# Design review: a minibinder against a bacterial DUF523 domain-containing protein

The target is a bacterial DUF523 domain-containing protein.

Target sequence: MPVHRVLVSACLLGQPVRYDGGTVIVEGGILARWQMEGRIVPMCPEMAGGLPVPRLPAEIRGEGGGAAVLRGTARVVEHHGHDVTDAFVRGAQRALAAAQEAGVRVAVLTERSPSCGSAFLYDGSFSEQLLHGEGVTAALLRQHGIRVFSQHQLDEAARLLDALDHGELIPEA

Starting binder sequence: NIAGMSVDEFEAQVEEWRASGELSPEGIKDAAGAFFHRIRERAHDAIDRGENVPSARRELERAKELLREVEERYDRWKASQ

This is the structural model for those sequences.
């Protein structure tokens, strides 16, 4: 049976590509298993869009999250003002292209990121406040039928990948 | 290099930058914003895991105060230019 590949945020894989050069700690062995199985397509959309490491943190300003950014009705702004919207959109497009080339149906993206957040975003005030929403890359991937999970949902993502490998019908997201 | 600093350590680093002139007032403001972002991510990660939650909340509040103080000082400096 063919195995399905999974697009995974590079910082979840130990690559030092977050805005501050850090990584994200991920518990459990599911990522290690996927690496051994050759499933992983690593992706850092912010770097793919041309942003450096280190970089200033950014948040979405405007209503509607990543989908609104893709439509042009919201912006992505760094702390204290610089507009980085074009880099975020370009990075999302490159992430989609990589996913499509690899036949990816499932992505695991870093939560709370303005690019990769799957359920939560910071609210644009550069405070600790969160709101429900999705980042620019998460929104674009979902618009193209890719199921998006966070690092907190690895078991669920793994179950979906196993179902795909066995030709099972997949519930709508 | 602010990775892993406590709020107290970062506050001391800000005072060193001011005394030496190594970073501009704008650079210090930008560094404080980046530091606050790291602290809030640490706090949310701790809250998600249910570990050391009161300490994480206290550290987050301290980081908010520090960022406000840095921004207020920057605004006064900017107005004096």
């Amino acid at each position: 049976m063919p195995v399905h590949r999974v697009l995974v945020s590079a910082c979840l894989l130990g690559q030092p590509v977050r805005y501050d050069g850090g990584t994200v700690i991920v518990e459990g062995g599911i990522l290690a298993r996927w690496q051994m199985e050759g499933r992983i397509v690593p992706m850092c959309p912010e770097m793919a869009g041309g942003l450096p490491v280190p970089r200033l943190p950014a948040e979405i300003r405007g209503e509607g999250g990543g989908a609104a950014v893709l439509r042009g009705t919201a912006r992505v702004v760094e702390h204290h003002g610089h507009d980085v919207t074009d880099a975020f959109v370009r990075g999302a497009q490159r992430a989609l292209a990589a996913a499509q080339e690899a036949g990816v149906r499932v992505a695991v993206l870093t939560e709370r990121s303005p690019s990769c957040g799957s359920a939560f975003l910071y609210d644009g005030s550069f405070s600790e406040q969160l709101l429900h929403g999705e980042g620019v890359t998460a929104a674009l991937l979902r618009q193209h039928g890719i199921r998006v999970f966070s690092q907190h949902q690895l078991d669920e993502a793994a179950r979906l990948l196993d179902a795909l490998d066995h030709g099972e019908l997949i519930p709508e997201a | 290099n602010i990775a892993g600093m406590s709020v107290d350590e970062f506050e001391a680093q800000v005072e060193e930058w001011r005394a030496s002139g190594e970073l501009s007032p704008e650079g210090i403001k930008d560094a404080a914003g980046a530091f606050f972002h790291r602290i809030r991510e640490r706090a949310h990660d701790a809250i998600d895991r249910g570990e050391n939650v009161p300490s994480a909340r206290r550290e987050l509040e301290r980081a908010k105060e520090l960022l406000r103080e840095v921004e207020e000082r920057y605004d006064r400096w900017k107005a004096s230019q």

All structures and binding outcomes here are predictions from a modeled interface, not measurements.

## Step 1. F36->Y and E41->R

Binder F36 rests against target S127, while binder E41 forms salt bridges with target R18 and R112 and a hydrogen bond with target Y122. With F36->Y and E41->R, the modeled complex seems far more loosely bound than the start.

The variant has no reliable docked position, and the start is retained. Placing a positive charge between target arginines is the likely cause, although this step does not separate the mutations.

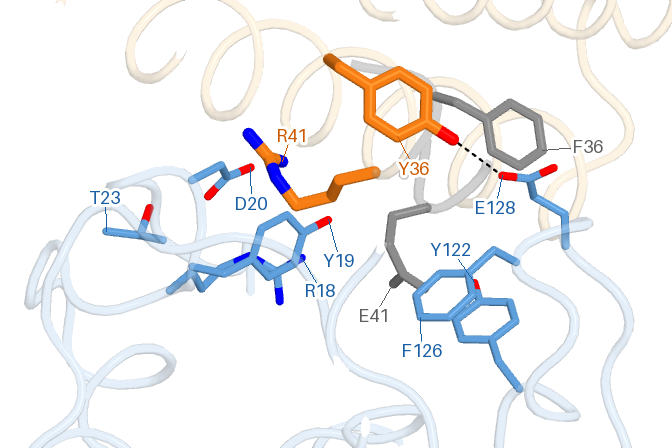
E41->R and F36->Y are shown with old side chains in gray, new ones in orange, and target residues including R18, Y122 and F126 in blue. These views use one predicted model apiece and draw its polar contacts as dashes; the description keeps to bonds found in a majority of the models.

## Step 2. F36->P and R40->Y

Binder F36 touches target S127. Binder R40 pairs with target E59, lies against Y122 and hydrogen-bonds to the S127 backbone. For the variant with F36->P and R40->Y, predicted binding shows a large loss relative to the start.

The model cannot place this binder with confidence, and both mutations are dropped. Proline may distort the binder's second helix, and tyrosine cannot replace a salt bridge, so either could be responsible.

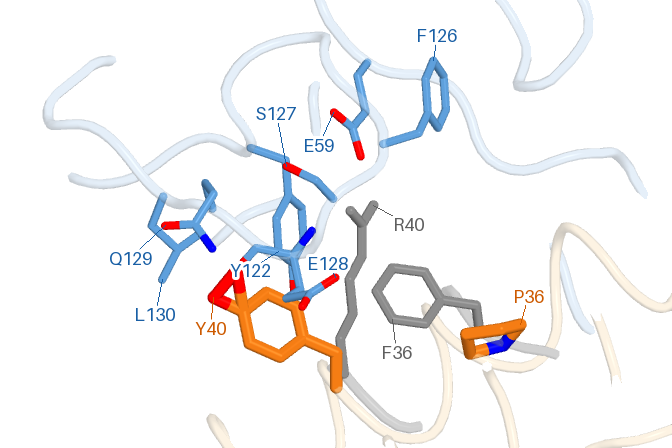
R40->Y and F36->P appear with target E59, Y122, S127 and their neighbors.

## Step 3. D48->A

Binder D48 makes a salt bridge with target R112. For D48->A, the model expects binding to fall sharply.

No dependable complex emerges, so D48 stays. Because the mutation is made alone, it suggests that an acid here matters even though binder E41 and D45 engage the same target arginine.

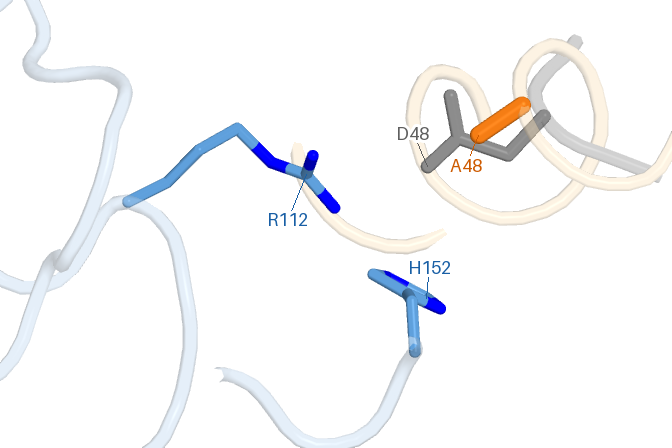
D48->A is shown beside target R112 and H152.

## Step 4. R40->L and D48->N

Binder R40 is paired with target E59, and binder D48 with target R112. With R40->L and D48->N, the predicted complex seems much more loosely bound.

Its geometry is too uncertain to assign contacts, and neither mutation is kept. Leucine offers hydrocarbon bulk and asparagine roughly preserves the shape of aspartate, but each removes a charge, which plausibly accounts for the loss.

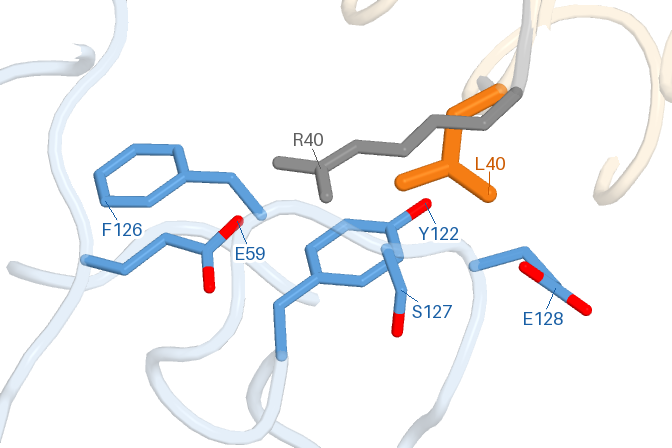
R40->L is laid onto the earlier design's pose near target E59, Y122 and S127.

## Step 5. G33->I and R38->V

Binder G33 only grazes target P57 and H79. Binder R38 has a backbone hydrogen bond to target Y19 and a salt bridge with target D20. For the variant with G33->I and R38->V, the computed result is a gain in binding over the start.

I33 now packs against target P57 and H79, while V38 touches D20 without the former polar links. Filling the space beside glycine with a hydrophobic side chain may outweigh those losses, though neither mutation is tested alone. Both carry forward in the best design so far.

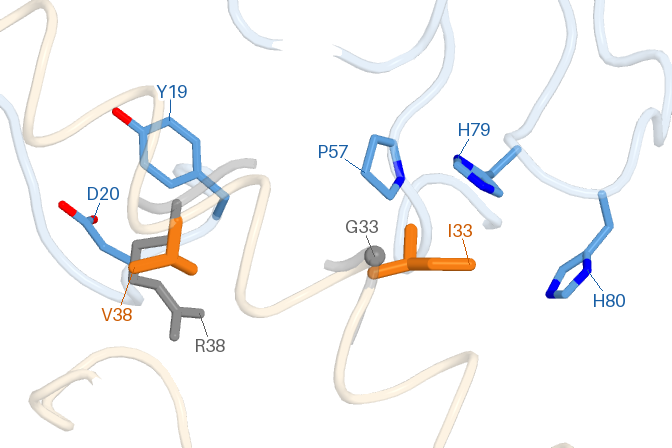
R38->V and G33->I are shown with target Y19, D20, P57, H79 and H80.

## Step 6. D30->R and F36->Y

In the best design so far, binder D30 hydrogen-bonds to target H80 and binder F36 leans on target S127. For D30->R with F36->Y, the model expects binding to hold.

R30 lies against target L56, and Y36 hydrogen-bonds to target E128 and the F126 backbone. Binder K29 loses its hydrogen bond to target H80, but a like-charge approach between binder E61 and target E128 also disappears. These changes may cancel out, and neither mutation is kept. The tolerance of Y36 here points to E41->R as the main problem in step 1.

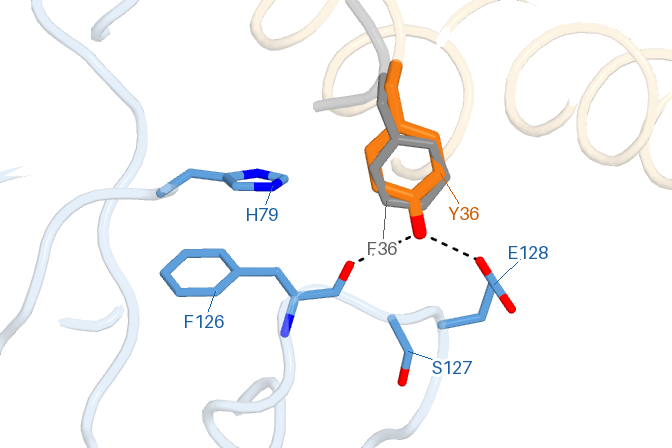
F36->Y appears with target H79, F126, S127 and E128.

## Step 7. R42->S

Binder R42, on the second helix, has no persistent contact with the target. With R42->S, the modeled complex seems more loosely bound.

Serine makes no lasting contact either, so the contacts do not explain the result. R42 stays.

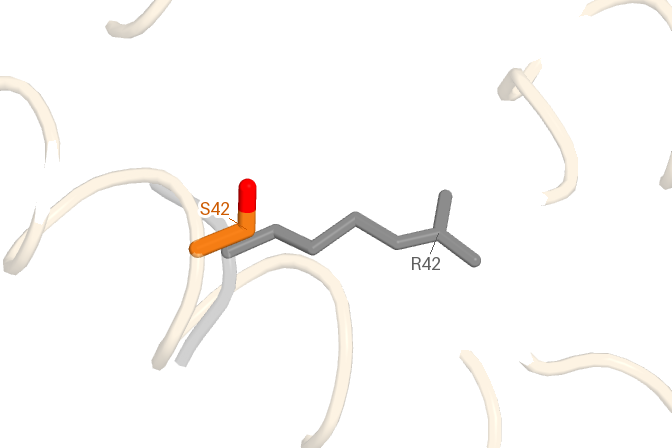
R42->S is shown with no target residue close enough to be drawn.

## Step 8. E41->W

Binder E41 bridges target R18 and R112, and both packs against and hydrogen-bonds to target Y122. Predicted binding for the E41->W variant shows a large loss relative to the best design so far.

The model finds no convincing arrangement, and the mutation is discarded. A bulky, neutral indole probably fits this polar site poorly and cannot balance the arginines' charge.

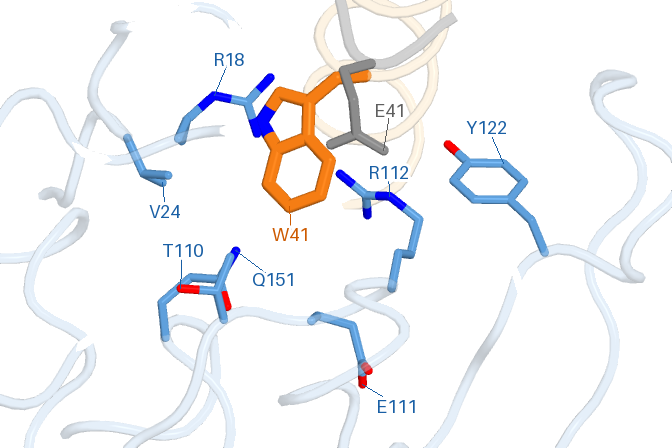
E41->W is shown among target residues including R18, R112 and Y122.

## Step 9. V38->R and R40->Y

Binder V38 touches target D20. Binder R40 engages target E59 and the S127 backbone while lying along Y122 and E128. For V38->R with R40->Y, the model expects binding to fall steeply.

No trustworthy contacts can be read, and the pair is dropped. Arginine at binder position 38 is compatible with docking in the start, so suspicion falls on R40->Y and its missing positive charge.

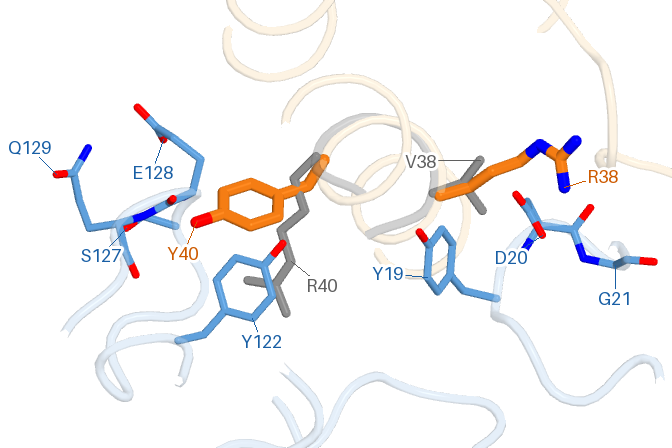
R40->Y and V38->R are laid onto the earlier design's pose near target Y19, D20, Y122 and S127.

## Step 10. E41->Y and D45->E

Binder E41 and D45 both form salt bridges with target R112, and E41 also reaches target R18 and Y122. With E41->Y and D45->E, the computed complex seems far more loosely bound.

The binder's placement is unresolved, and neither mutation is kept. An aromatic ring in place of E41 echoes step 8 and is the likelier cause. The effect of lengthening D45 remains unknown.

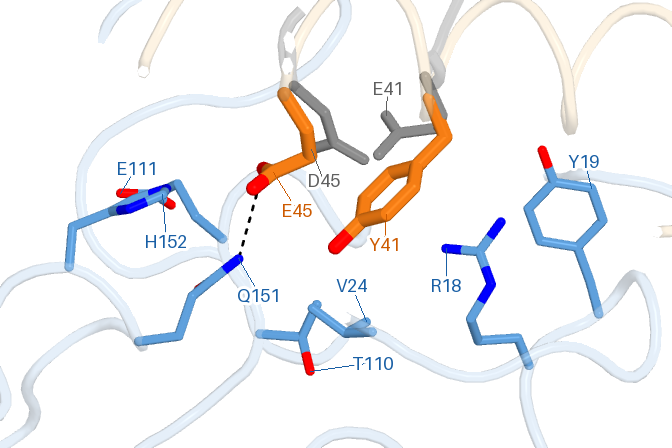
E41->Y and D45->E appear with target residues including R18, Y19, E111 and H152.

## Step 11. A34->N and D48->E

Binder A34 makes no consistent target contact, while binder D48 pairs with target R112 and both touches and hydrogen-bonds to target H152. For the variant with A34->N and D48->E, predicted binding shows a gain over the best design so far.

N34 settles against target Y19, and E48 keeps the R112 salt bridge, though without the H152 contacts in this model. The benefit could come from the added packing, the longer reach of glutamate, or both. Both mutations carry forward.

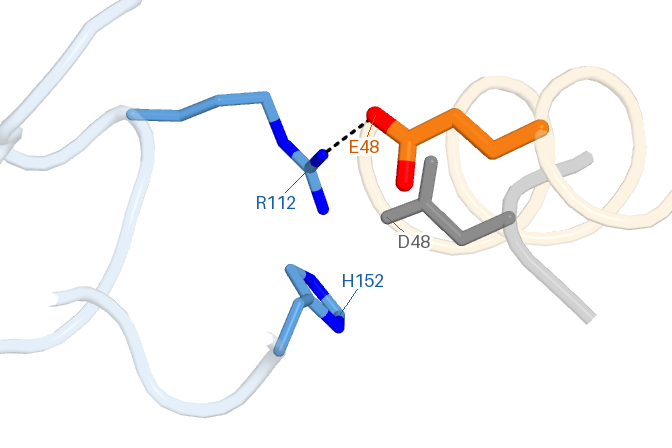
D48->E is shown beside target R112 and H152.

## Step 12. F36->K

Binder F36 sits against target S127. For F36->K, the model expects binding to stay about level.

K36 trades that packing for a hydrogen bond to the backbone of target F126. Together with step 6, this suggests that the target loop accepts either a ring or a hydrogen-bond donor here. F36 is retained.

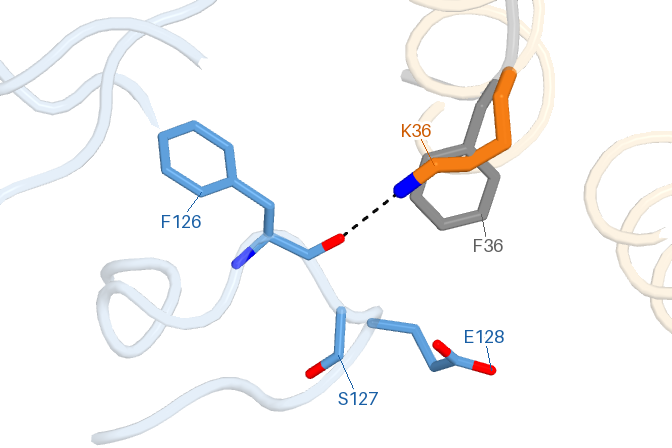
F36->K appears with target F126, S127 and E128.

## Step 13. H44->Q and E71->D

Binder H44 nestles among target R112, Y122 and L130 and hydrogen-bonds to the E128 backbone. Binder E71, on the third helix, just brushes target H79. With H44->Q and E71->D, the modeled complex seems about as tightly bound as before.

Q44 keeps only the R112 and L130 contacts, and D71 has no regular partner on the target. Binder F36 also stops packing against target S127, as does binder E41 against target R112. The thinner contacts do not explain the unchanged outcome, and neither mutation is adopted.

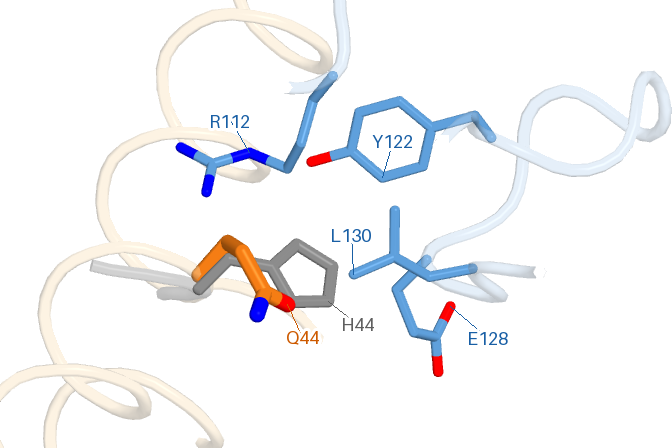
H44->Q is shown with target R112, Y122, E128 and L130.

## Step 14. K29->Y

Binder K29 makes only glancing contact with target H80. For the K29->Y variant, computed binding shows a large gain over the best design so far.

Y29 packs against target H80. Binder D30 gains a hydrogen bond to the same histidine, and binder K64 gains packing against target E128. A broad aromatic ring probably suits the imidazole better than a flexible lysine does, and may steady this end of the helix. The mutation carries forward.

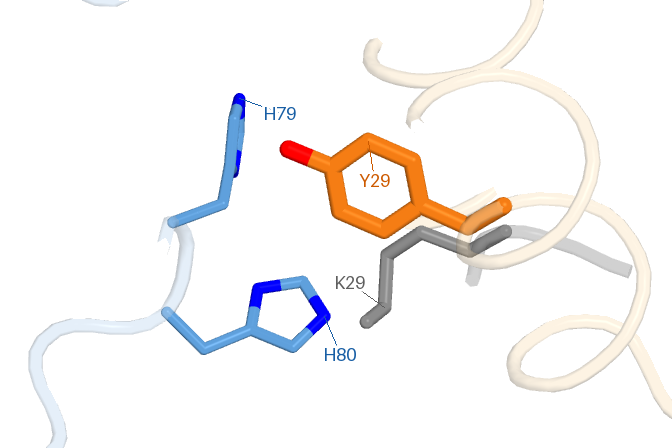
K29->Y is shown beside target H79 and H80.

## Step 15. I33->L

Binder I33 fits against target L56, P57 and H79. For I33->L, the model expects binding to fall.

L33 reaches only H79. Since the side chains are equal in size, shape is the likely reason: isoleucine branches nearer the backbone, which appears to put its bulk where target L56 and P57 can meet it. I33 stays.

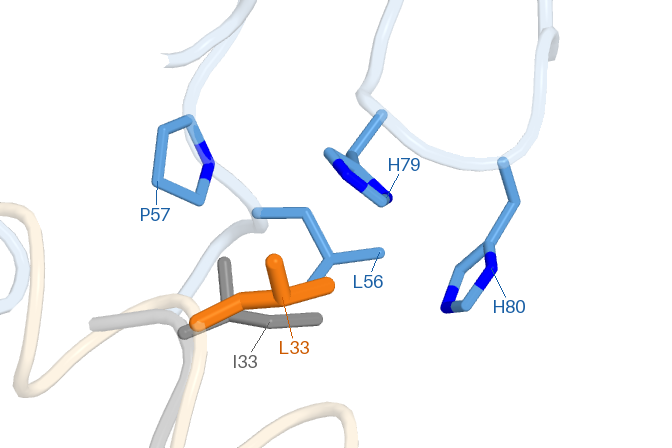
I33->L appears with target L56, P57, H79 and H80.

## Step 16. H44->Q

Binder H44 still contacts target R112, Y122, L130 and the E128 backbone. With H44->Q alone, the predicted complex seems far more loosely bound.

Q44 preserves all of these except the packing against Y122. Binder I33 picks up target H80, but binder D30 loses its hydrogen bond to that residue and binder F36 leaves target S127. H44 is retained.

Step 13 also loses the Y122 contact, without a net penalty, so that loss is not a sufficient explanation. The histidine ring may matter more once binder Y29 is present, or E71->D may compensate in the earlier variant.

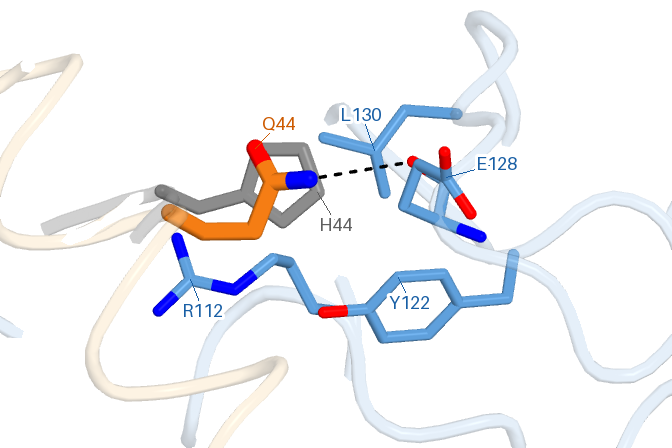
H44->Q is drawn among target R112, Y122, E128 and L130.

## Step 17. Y29->T and R40->Y

Binder Y29 rests on target H80, and binder R40 links target E59 with Y122, S127 and E128. For the variant with Y29->T and R40->Y, modeled binding shows a large loss relative to the best design so far.

There is no credible docked structure, and both mutations are dropped. Losing either the ring at position 29 or the charge at position 40 could be costly, and their shares cannot be separated.

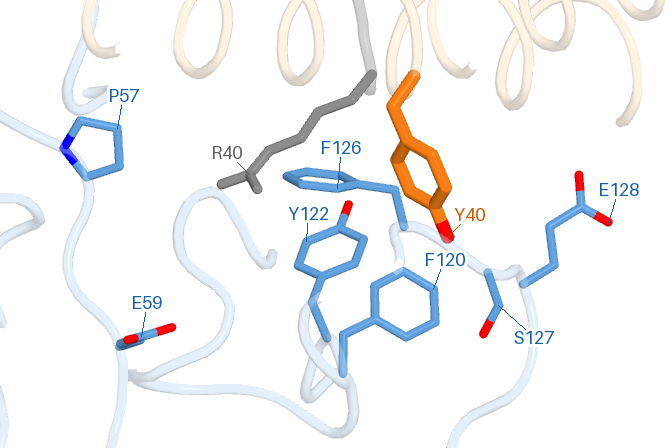
R40->Y appears with target residues including E59, Y122, S127 and E128.

## Step 18. E41->R

Binder E41 packs against target R112 and Y122, with a salt bridge to the former and a hydrogen bond to the latter. For E41->R, the model expects binding to drop sharply.

The binder cannot be positioned reliably, and E41 stays. Repulsion from the target's arginines probably contributes, but neutral tryptophan also fares badly, so loss of the carboxylate and added bulk are the likelier common causes.

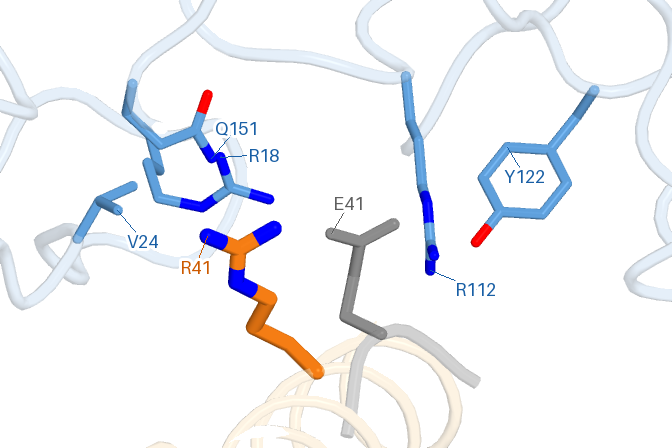
E41->R is shown with target R18, V24, R112, Y122 and Q151.

## The best design and what the predictions favor

The best design overall comes from step 14. It carries K29->Y, G33->I, A34->N, R38->V and D48->E, has a confidently modeled interface, and is predicted to bind far better than the start.

Final binder sequence: NIAGMSVDEFEAQVEEWRASGELSPEGIYDAAINFFHVIRERAHDAIERGENVPSARRELERAKELLREVEERYDRWKASQ

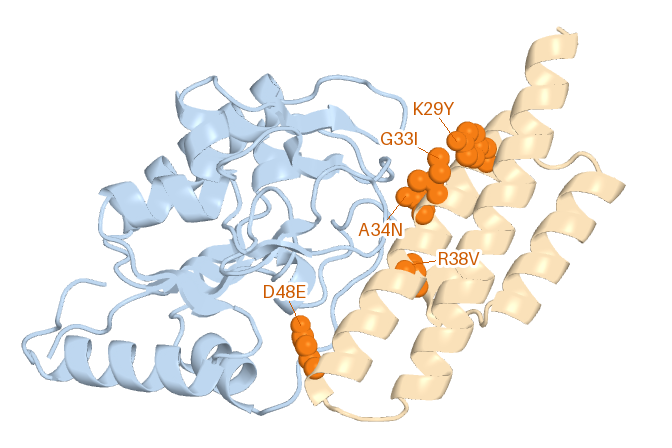
The whole final complex is shown with the target in pale blue, the binder in pale orange, and side chains that differ from the start as orange spheres.

The predictions favor a binder whose second helix carries most of the interface, with L60 and K64 on its third helix meeting target E128. Binder positions 41, 45 and 48 present acids to target R112. Single mutations support the need for E41 and for an acid at 48, where the final glutamate also hydrogen-bonds to target H152. Arginine is favored at binder position 40, opposite target E59, although it is never mutated alone. Histidine is the safer choice at 44, and it joins the untested binder H37 against target Y122.

Earlier in the helix, the predictions favor close packing: tyrosine at 29 against target H80, and isoleucine over leucine at 33 against target L56, P57 and H79. Binder N34 and V38 arrive with other mutations, so their own value is uncertain. Position 36 accepts phenylalanine, tyrosine or lysine.

The predictions argue against basic or aromatic residues at binder position 41, neutral residues at 40 or 48, and probably proline within the helix. They also favor keeping binder R42 over serine, even though it has no persistent contact with the target.